Designing a nanobody against the CI repressor

How can one binding surface accommodate nonpolar side chains, exposed backbone and charges of both signs? That is the problem posed by this largely helical site on the CI repressor from Acetobacteraceae, where alanines, valines and a phenylalanine lie among arginines and glutamates.

Target sequence: MTPRELISRVGGPTVLARALRLRHSTPILWKEIPPKHCPTIEAAFGIPREQLRPDLYRQTLPARSKRKEPANA

Starting nanobody: QVQLVESGGGLVQAGGSLRLSCAASGFTVSDNNMGWYRQAPGKQRELVAAIFSDGLLLYADFVKGRFTISRGNAKNTVYLQMNSLSVEDTAVYYCATPMRRGPGSPIRQYWGQGTQVTVSS

Computed backbone of the complex, before any changes:
């Protein structure tokens, strides 16, 4: 997913910047969605990090998208 | 079981107001990031407003101060007050929250069934 596509889905660059606690102009300048923001975007808008950066998460995330710690009942 | 039920939609004249409600069960709205989305015919679903668990409020650029998201924690309900409505606001409005379906599962959006808002000119 490109930064432009993300901005369109979440209703604007200011909306995205506020969700991430950034200055409102920062997401406009992105060439790619920064990996450090993918977990926060996922938690904020329900967009999986594998969709945001398929180049970075395809190799590492199928097992990591599963529970890391045992669930207590 | 997570359940979201939207209500308050209907037909309204341009310039009018509506208040949408999203009653939640199976989780606590104040512990979660809650959002209102809309989908007009032939368009993709888009964010309208969000209220985060920490109280952060987000509004899409097209809202332009016309809408207010809030929550009633005692009623476990999220609201969308919509003022100064125009025909461009005609859509199905959905309440949503990002949730894990179980431990170790990926986060996904959990959606209600939606409520129709129709603005006549």
């Amino acid at each position: 997913m490109t930064p432009r596509e993300l901005i369109s889905r979440v209703g604007g660059p200011t909306v995205l910047a506020r969700a991430l606690r950034l200055r409102h102009s920062t997401p406009i300048l992105w060439k790619e969605i920064p990996p450090k923001h993918c977990p926060t975007i996922e938690a904020a808008f329900g967009i999986p990090r594998e969709q945001l950066r398929p180049d970075l998460y395809r190799q590492t995330l199928p097992a990591r998208s599963k529970r890391k710690e045992p669930a207590n009942a | 079981q997570v359940q979201l039920v939207e209500s308050g939609g209907g037909l309204v004249q341009a310039g009018g107001s509506l208040r949408l409600s999203c009653a939640a069960s199976g989780f606590t709205v104040s512990d979660n990031n809650m959002g209102w989305y809309r989908q007009a015919p032939g368009k993709q679903r888009e964010l309208v407003a969000a209220i985060f668990s920490d109280g952060l409020l987000l509004y899409a650029d097209f809202v332009k101060g016309r809408f207010t998201i809030s929550r009633g924690n005692a009623k476990n309900t999220v609201y969308l007050q919509m003022n100064s409505l125009s025909v461009e606001d005609t859509a199905v409005y959905y309440c949503a929250t990002p949730m894990r379906r179980g431990p170790g599962s990926p986060i996904r959006q959990y959606w209600g069934q939606g409520t129709q808002v129709t603005v006549s000119s």

All structures and binding changes here are computed predictions, not laboratory observations. Numbering runs sequentially along each chain, not by an antibody scheme, and residues belong to the nanobody unless marked as the target's. Each design is made from and compared with the template, the best design so far.

1. Problem: In CDR2, L58 rests against target V15, R18, A19 and F45, while G104 in CDR3 has no lasting contact. What does L58E/G104Y do? Solution: It brings a large predicted loss, and no reliable pose emerges. A carboxylate may be costly to bury in this mostly nonpolar patch, though the tyrosine could contribute.

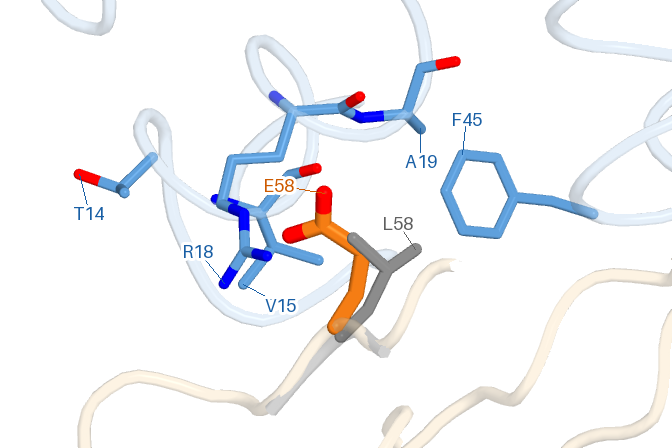
L58E is overlaid on the template's pose near target V15, R18, A19 and F45, with the old side chain gray, the new one orange and target residues blue. Throughout, dashed lines are the polar contacts of just the one model drawn; the description keeps to bonds found in a majority of the models.

2. Problem: In CDR2, F52 covers target A19 and A44, and D54 forms a salt bridge with target R21. In CDR3, I107 meets target E42 and A43, and R108 grazes target G46. How does F52L/D54S/I107Y/R108E fare? Solution: It is predicted to weaken binding. With four mutations and an uncertain pose, the cause cannot be assigned.

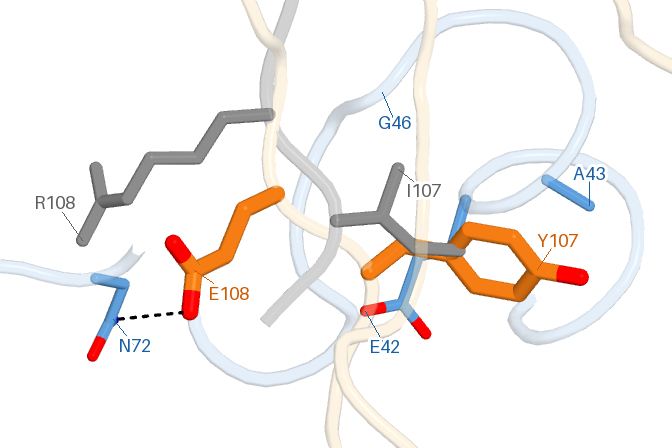
I107Y/R108E is shown with target E42, A43 and G46.

3. Problem: D54 pairs with target R21, whereas R100 in CDR3 has no regular partner. What follows from D54E/R100L? Solution: The modelled interaction gets much weaker, and the nanobody cannot be placed reliably. Glutamate keeps the charge, so its extra length or the removal of R100 may be responsible.

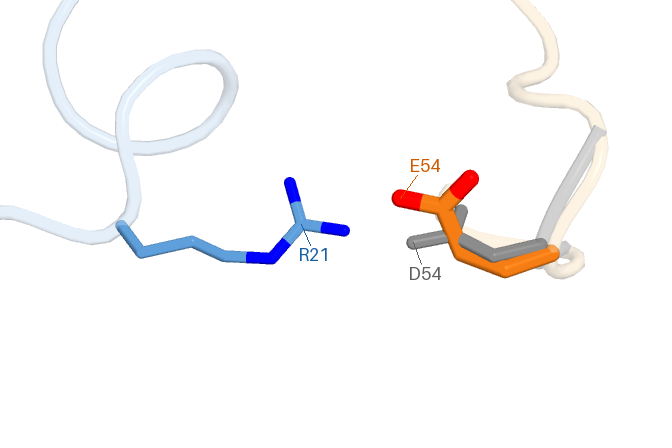
D54E is overlaid on the template's pose beside target R21.

4. Problem: L57 in CDR2 makes a backbone hydrogen bond to target R18, and P106 in CDR3 makes no persistent contact. What is expected of L57I/P106R? Solution: It is predicted to strengthen binding and becomes the template. I57 keeps the hydrogen bond, while R106 forms salt bridges with target E42 and E50. These plausibly outweigh repulsion from nearby target R49, although neither mutation is tested alone.

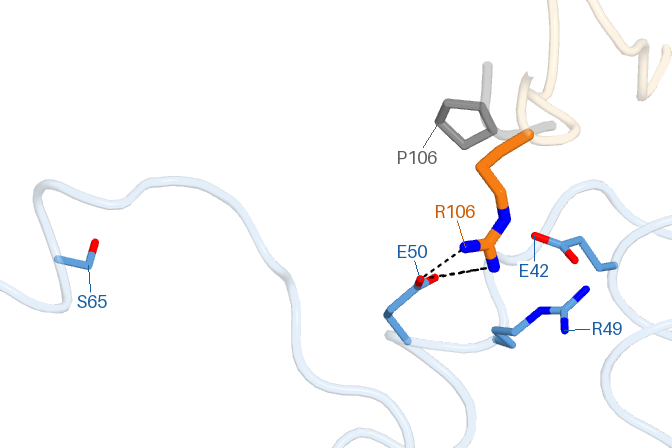
P106R is shown with target E42, R49 and E50.

5. Problem: Y59 in CDR2 brushes target V15, and I107 lies against target E42 and A43. Does Y59M/I107K help or hurt? Solution: The predicted loss is large. M59 still brushes target V15, but K107 keeps only target A43. Q109 gains contact with target F45, while N33 loses its hydrogen bond to target A43. Position 107 may need nonpolar bulk more than a charge complementary to the neighboring glutamate.

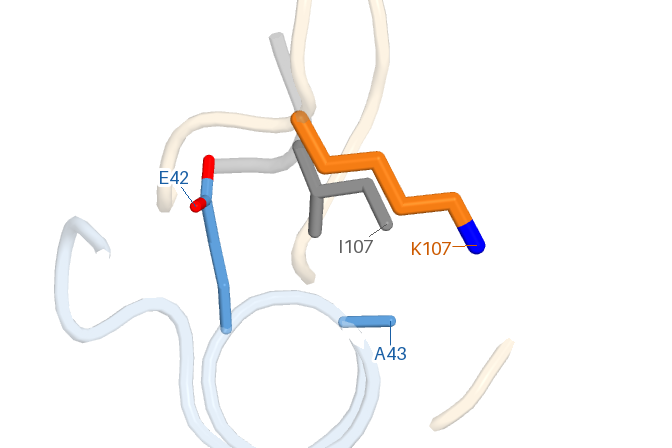
I107K appears beside target E42 and A43.

6. Problem: Y59 skims target V15, and R106 bridges target E42 and E50. What happens with Y59W/R106K? Solution: It is predicted to diminish binding sharply, leaving no dependable pose. Lysine may not span two carboxylates as arginine's broad guanidinium group can, or tryptophan may be too bulky.

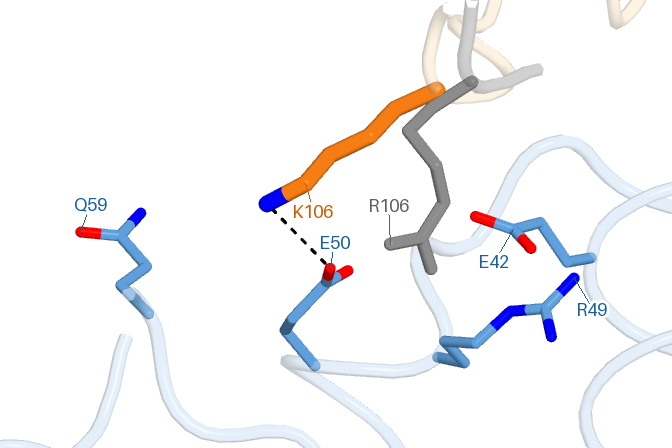
R106K is drawn with target E42, R49 and E50.

7. Problem: F52 sits on target A19 and A44, and Y59 lightly touches target V15. How does F52Y/Y59I compare with the template? Solution: The modelled interaction gets far weaker, and its geometry is unresolved. One possibility is that the added hydroxyl at position 52 fits poorly against the alanines, whose methyl groups offer no hydrogen bond.

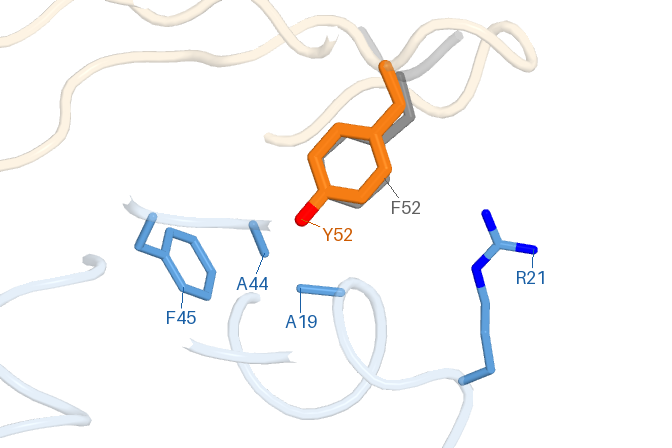
F52Y is shown among target A19, R21, A44 and F45.

8. Problem: N33 in CDR1 hydrogen-bonds to the backbone of target A43, and Y59 grazes target V15. What does N33D/Y59H do? Solution: A large predicted loss results, without a trustworthy pose. Aspartate lacks asparagine's hydrogen-bond donor, which could break the backbone link, though histidine may share the blame.

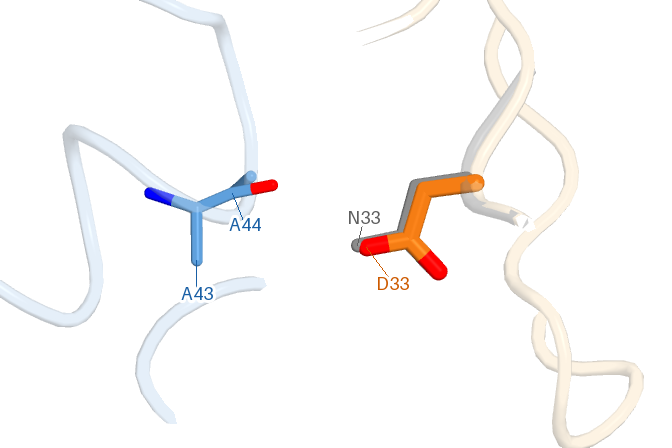
N33D is overlaid on the template's pose near target A43 and A44.

9. Problem: D54 begins as the partner of target R21, and the backbone of I57 bonds to target R18. What comes of D54I/I57W? Solution: It is predicted to weaken binding greatly. No convincing pose is available to explain why.

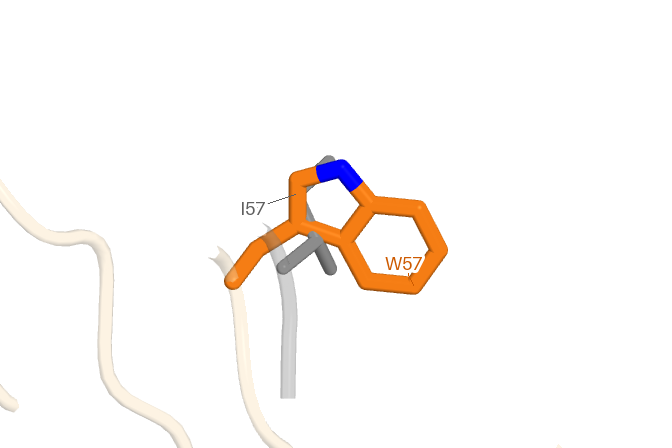
I57W is shown with no target residue close enough to draw.

10. Problem: I107 contacts target E42 and A43. Q109, also in CDR3, hydrogen-bonds to the backbone of target F45 and leans on target G46. How does I107F/Q109N fare? Solution: This is a predicted gain, and both mutations enter the template. The new residues keep those contacts, and P98 now also reaches target F45. A broader ring and a shorter amide may seat the loop more snugly, but their contributions cannot be separated.

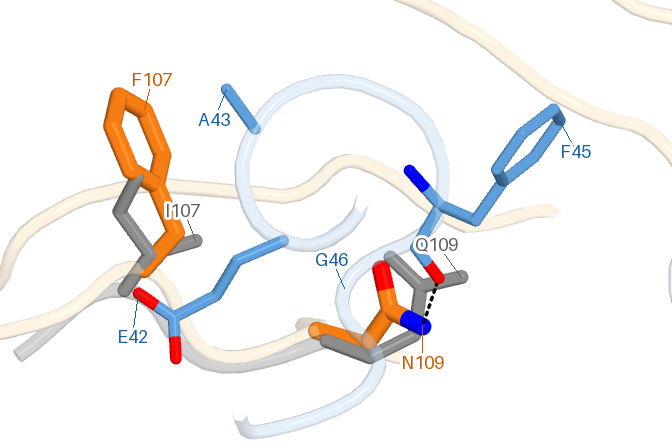
I107F/Q109N appears with target E42, A43, F45 and G46.

11. Problem: F52 covers target A19 and A44, and I57 bonds through its backbone to target R18. What is the effect of F52V/I57Y? Solution: The modelled interaction gets much weaker. Y57 keeps the backbone bond and L58 regains contact with target F45, but V52 only just reaches target A44. Valine is probably too short to cover both alanines.

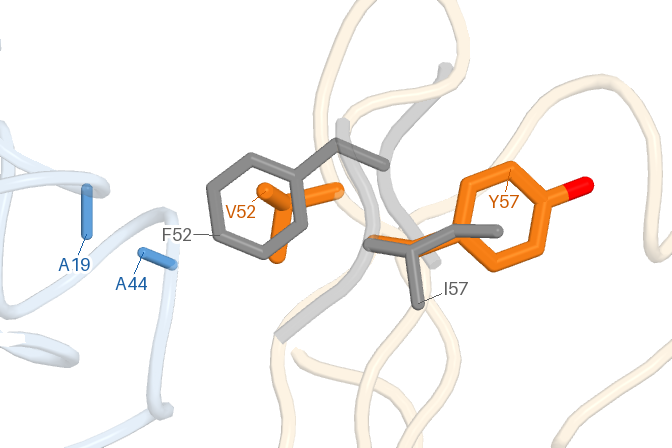
F52V/I57Y is shown with target A19 and A44.

12. Problem: L56 in CDR2 lies along target R18, to which I57 also bonds. Does L56E/I57D help or hurt? Solution: It is predicted to diminish binding substantially, and the pose becomes uncertain. Despite the nearby arginine, adjacent acids may cost more in lost packing and hydration than they recover through attraction.

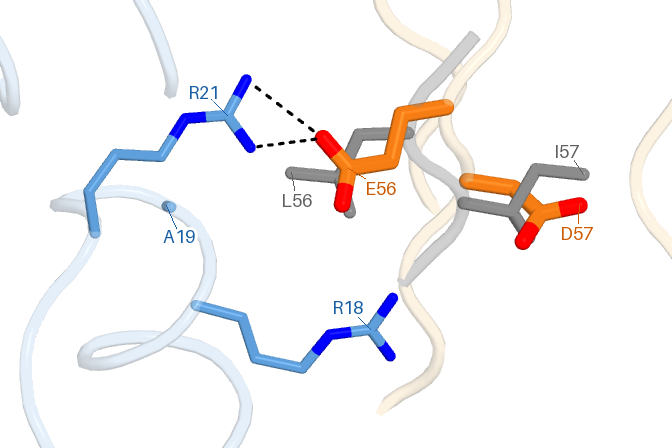
L56E/I57D is drawn with target R18, A19 and R21.

13. Problem: In CDR3, P98 touches target A43, F45 and G46, and R106 pairs with target E50 while resting on target E42 and R49. F107 covers target E42 and A43, and N109 engages target F45 and G46. What does P98L/R106E/F107N/N109F do? Solution: The predicted loss is large, with no settled pose. Plausible causes include placing an acid among the target's glutamates and removing both the ring at 107 and the amide at 109.

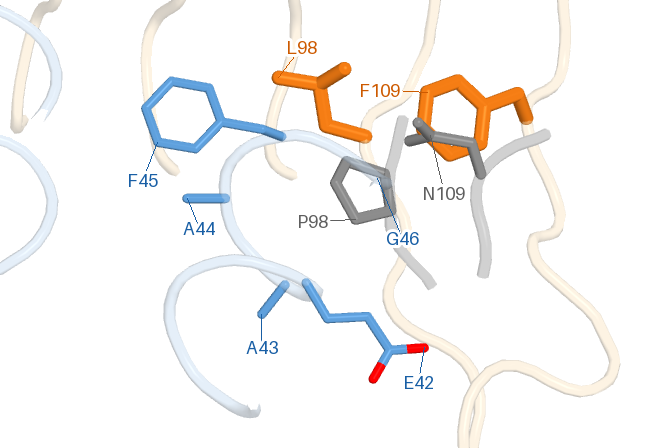
P98L/N109F is shown with target E42, A43, A44, F45 and G46.

14. Problem: F52 meets target A19 and A44, and D54 now has no stable partner. L58 lies on target V15, R18 and A19, and Y59 skims target V15. What follows from F52L/D54T/L58G/Y59I? Solution: It is predicted to boost binding and becomes the template. The pose shifts. L52 keeps both alanines, T54 stays unengaged, G58 grazes target V10 and V15, and I59 grazes target V10 and G11. N33, L47 and A50 gain packing against target A44, R9 and F45, respectively. The backbone bonds from L47 to target R9 and from I57 to target R18 disappear, as does the contact of A60 with target G11. Smaller side chains may together let the nanobody settle into a better fit.

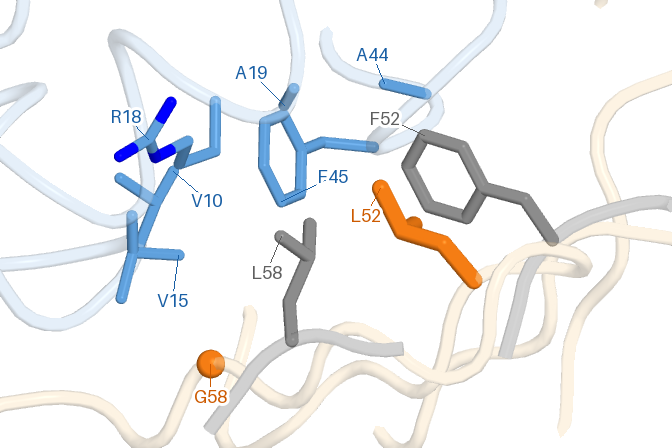
F52L/L58G appears with target V10, V15, R18, A19, A44 and F45.

15. Problem: N33 bonds to target A43 and touches target A44, while G58 brushes target V10 and V15. R106 bridges target E42 and E50, and F107 covers target E42 and A43. How does N33F/G58S/R106S/F107H fare? Solution: The modelled interaction gets far weaker, and no clear pose is found. Giving up both the amide at 33 and the charge at 106 is a likely cause, though neither is isolated.

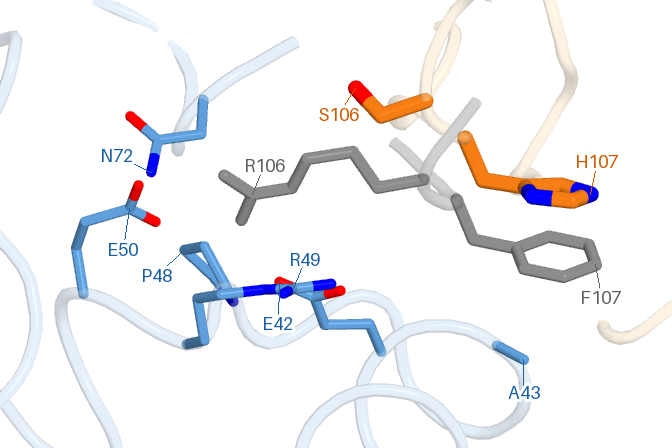
R106S/F107H is overlaid on the template's pose near target E42, A43, R49 and E50.

16. Problem: Neither R101 nor R108 in CDR3 contacts the target consistently. What is expected of R101D/R108Y? Solution: It is predicted to weaken binding. Y108 finds target R64, but P98 loses target G46. The new contact may come at the expense of the loop's fit, and the drop in positive charge could also matter.

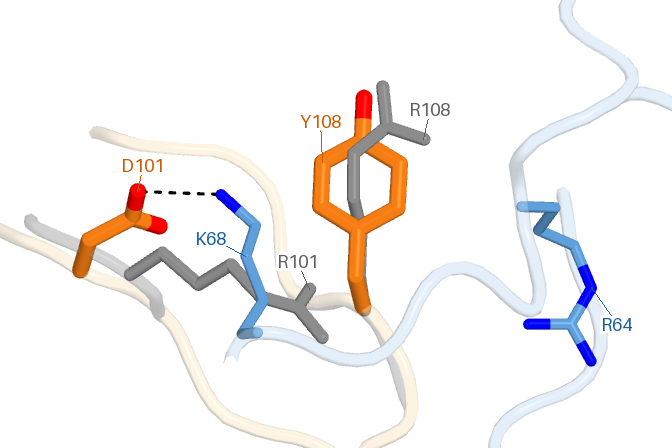
R101D/R108Y is shown near target R64 and K68, with the template overlaid on the new pose.

17. Problem: I57 now only grazes target V15, and R106 pairs with target E42 and E50 beside target R49. What happens with I57W/R106K? Solution: There is a large predicted loss and no reliable pose. Each mutation also occurs in an earlier losing design, which casts suspicion on both without separating them.

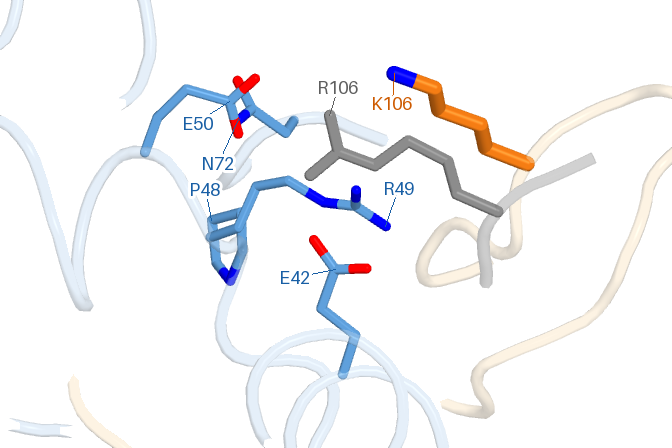
R106K is overlaid on the template's pose near target E42, R49 and E50.

18. Problem: L56 now spans target V15, R18 and A19, while R101 has no lasting contact. What does L56K/R101I do? Solution: It is predicted to diminish binding greatly, with the pose left in doubt. Lysine may be unwelcome on a nonpolar patch beside an arginine, although an effect of R101I remains possible.

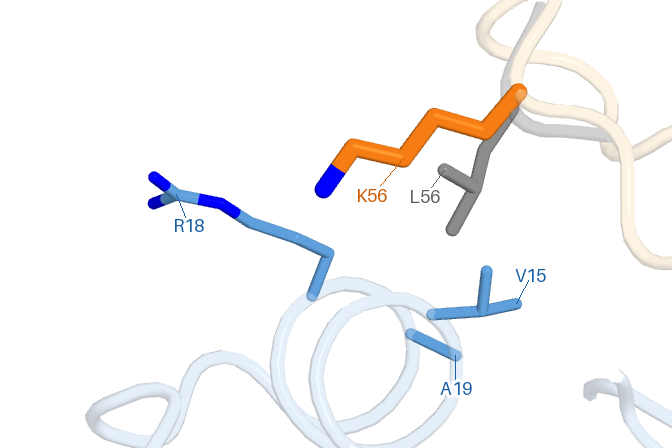
L56K is overlaid on the template's pose near target V15, R18 and A19.

Design 14 is the best overall. It carries F52L/D54T/L57I/L58G/Y59I/P106R/I107F/Q109N and shows a large predicted gain over the starting nanobody, with a confidently modelled interface.

Final sequence: QVQLVESGGGLVQAGGSLRLSCAASGFTVSDNNMGWYRQAPGKQRELVAAILSTGLIGIADFVKGRFTISRGNAKNTVYLQMNSLSVEDTAVYYCATPMRRGPGSRFRNYWGQGTQVTVSS

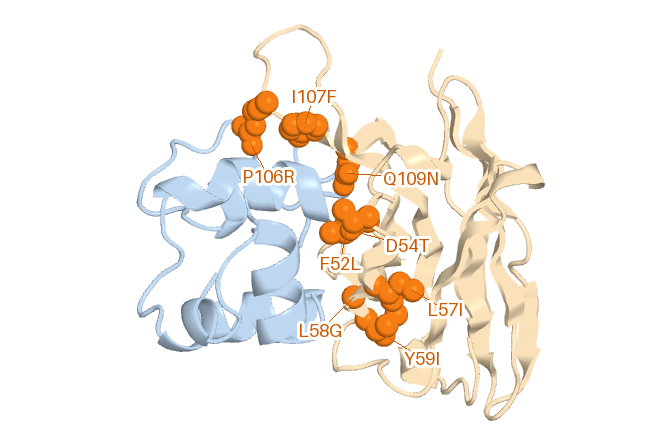
The final complex has the target in pale blue and the nanobody in pale orange, with side chains that differ from the start as orange spheres.

For this target, the predictions favor nonpolar cover for the helices, supported by backbone hydrogen bonds and a well-placed positive charge. In CDR3, that means arginine at 106 for target E42 and E50, a hydrophobic side chain such as phenylalanine at 107, and P98 against target A43 and G46. Amides at 33 and 109 suit the target's exposed backbone.

In CDR2, the predictions favor leucine or phenylalanine at 52 over target A19 and A44, and leucine at 56 across target V15, R18 and A19. Glycine at 58 and the absence of an acid at 54 are acceptable within the combination that shifts the pose. A50 meets target F45, and the unmutated framework also takes part: Y37, D61 and K64 hydrogen-bond to target F45, S8 and G11, respectively, while L47 and W111 add packing.

The predictions disfavor designs with new charges at 33, 56, 58 or 107, valine or tyrosine at 52, large aromatics at 57, or replacements for R106, even lysine. Because every design combines mutations, each of these preferences remains an inference.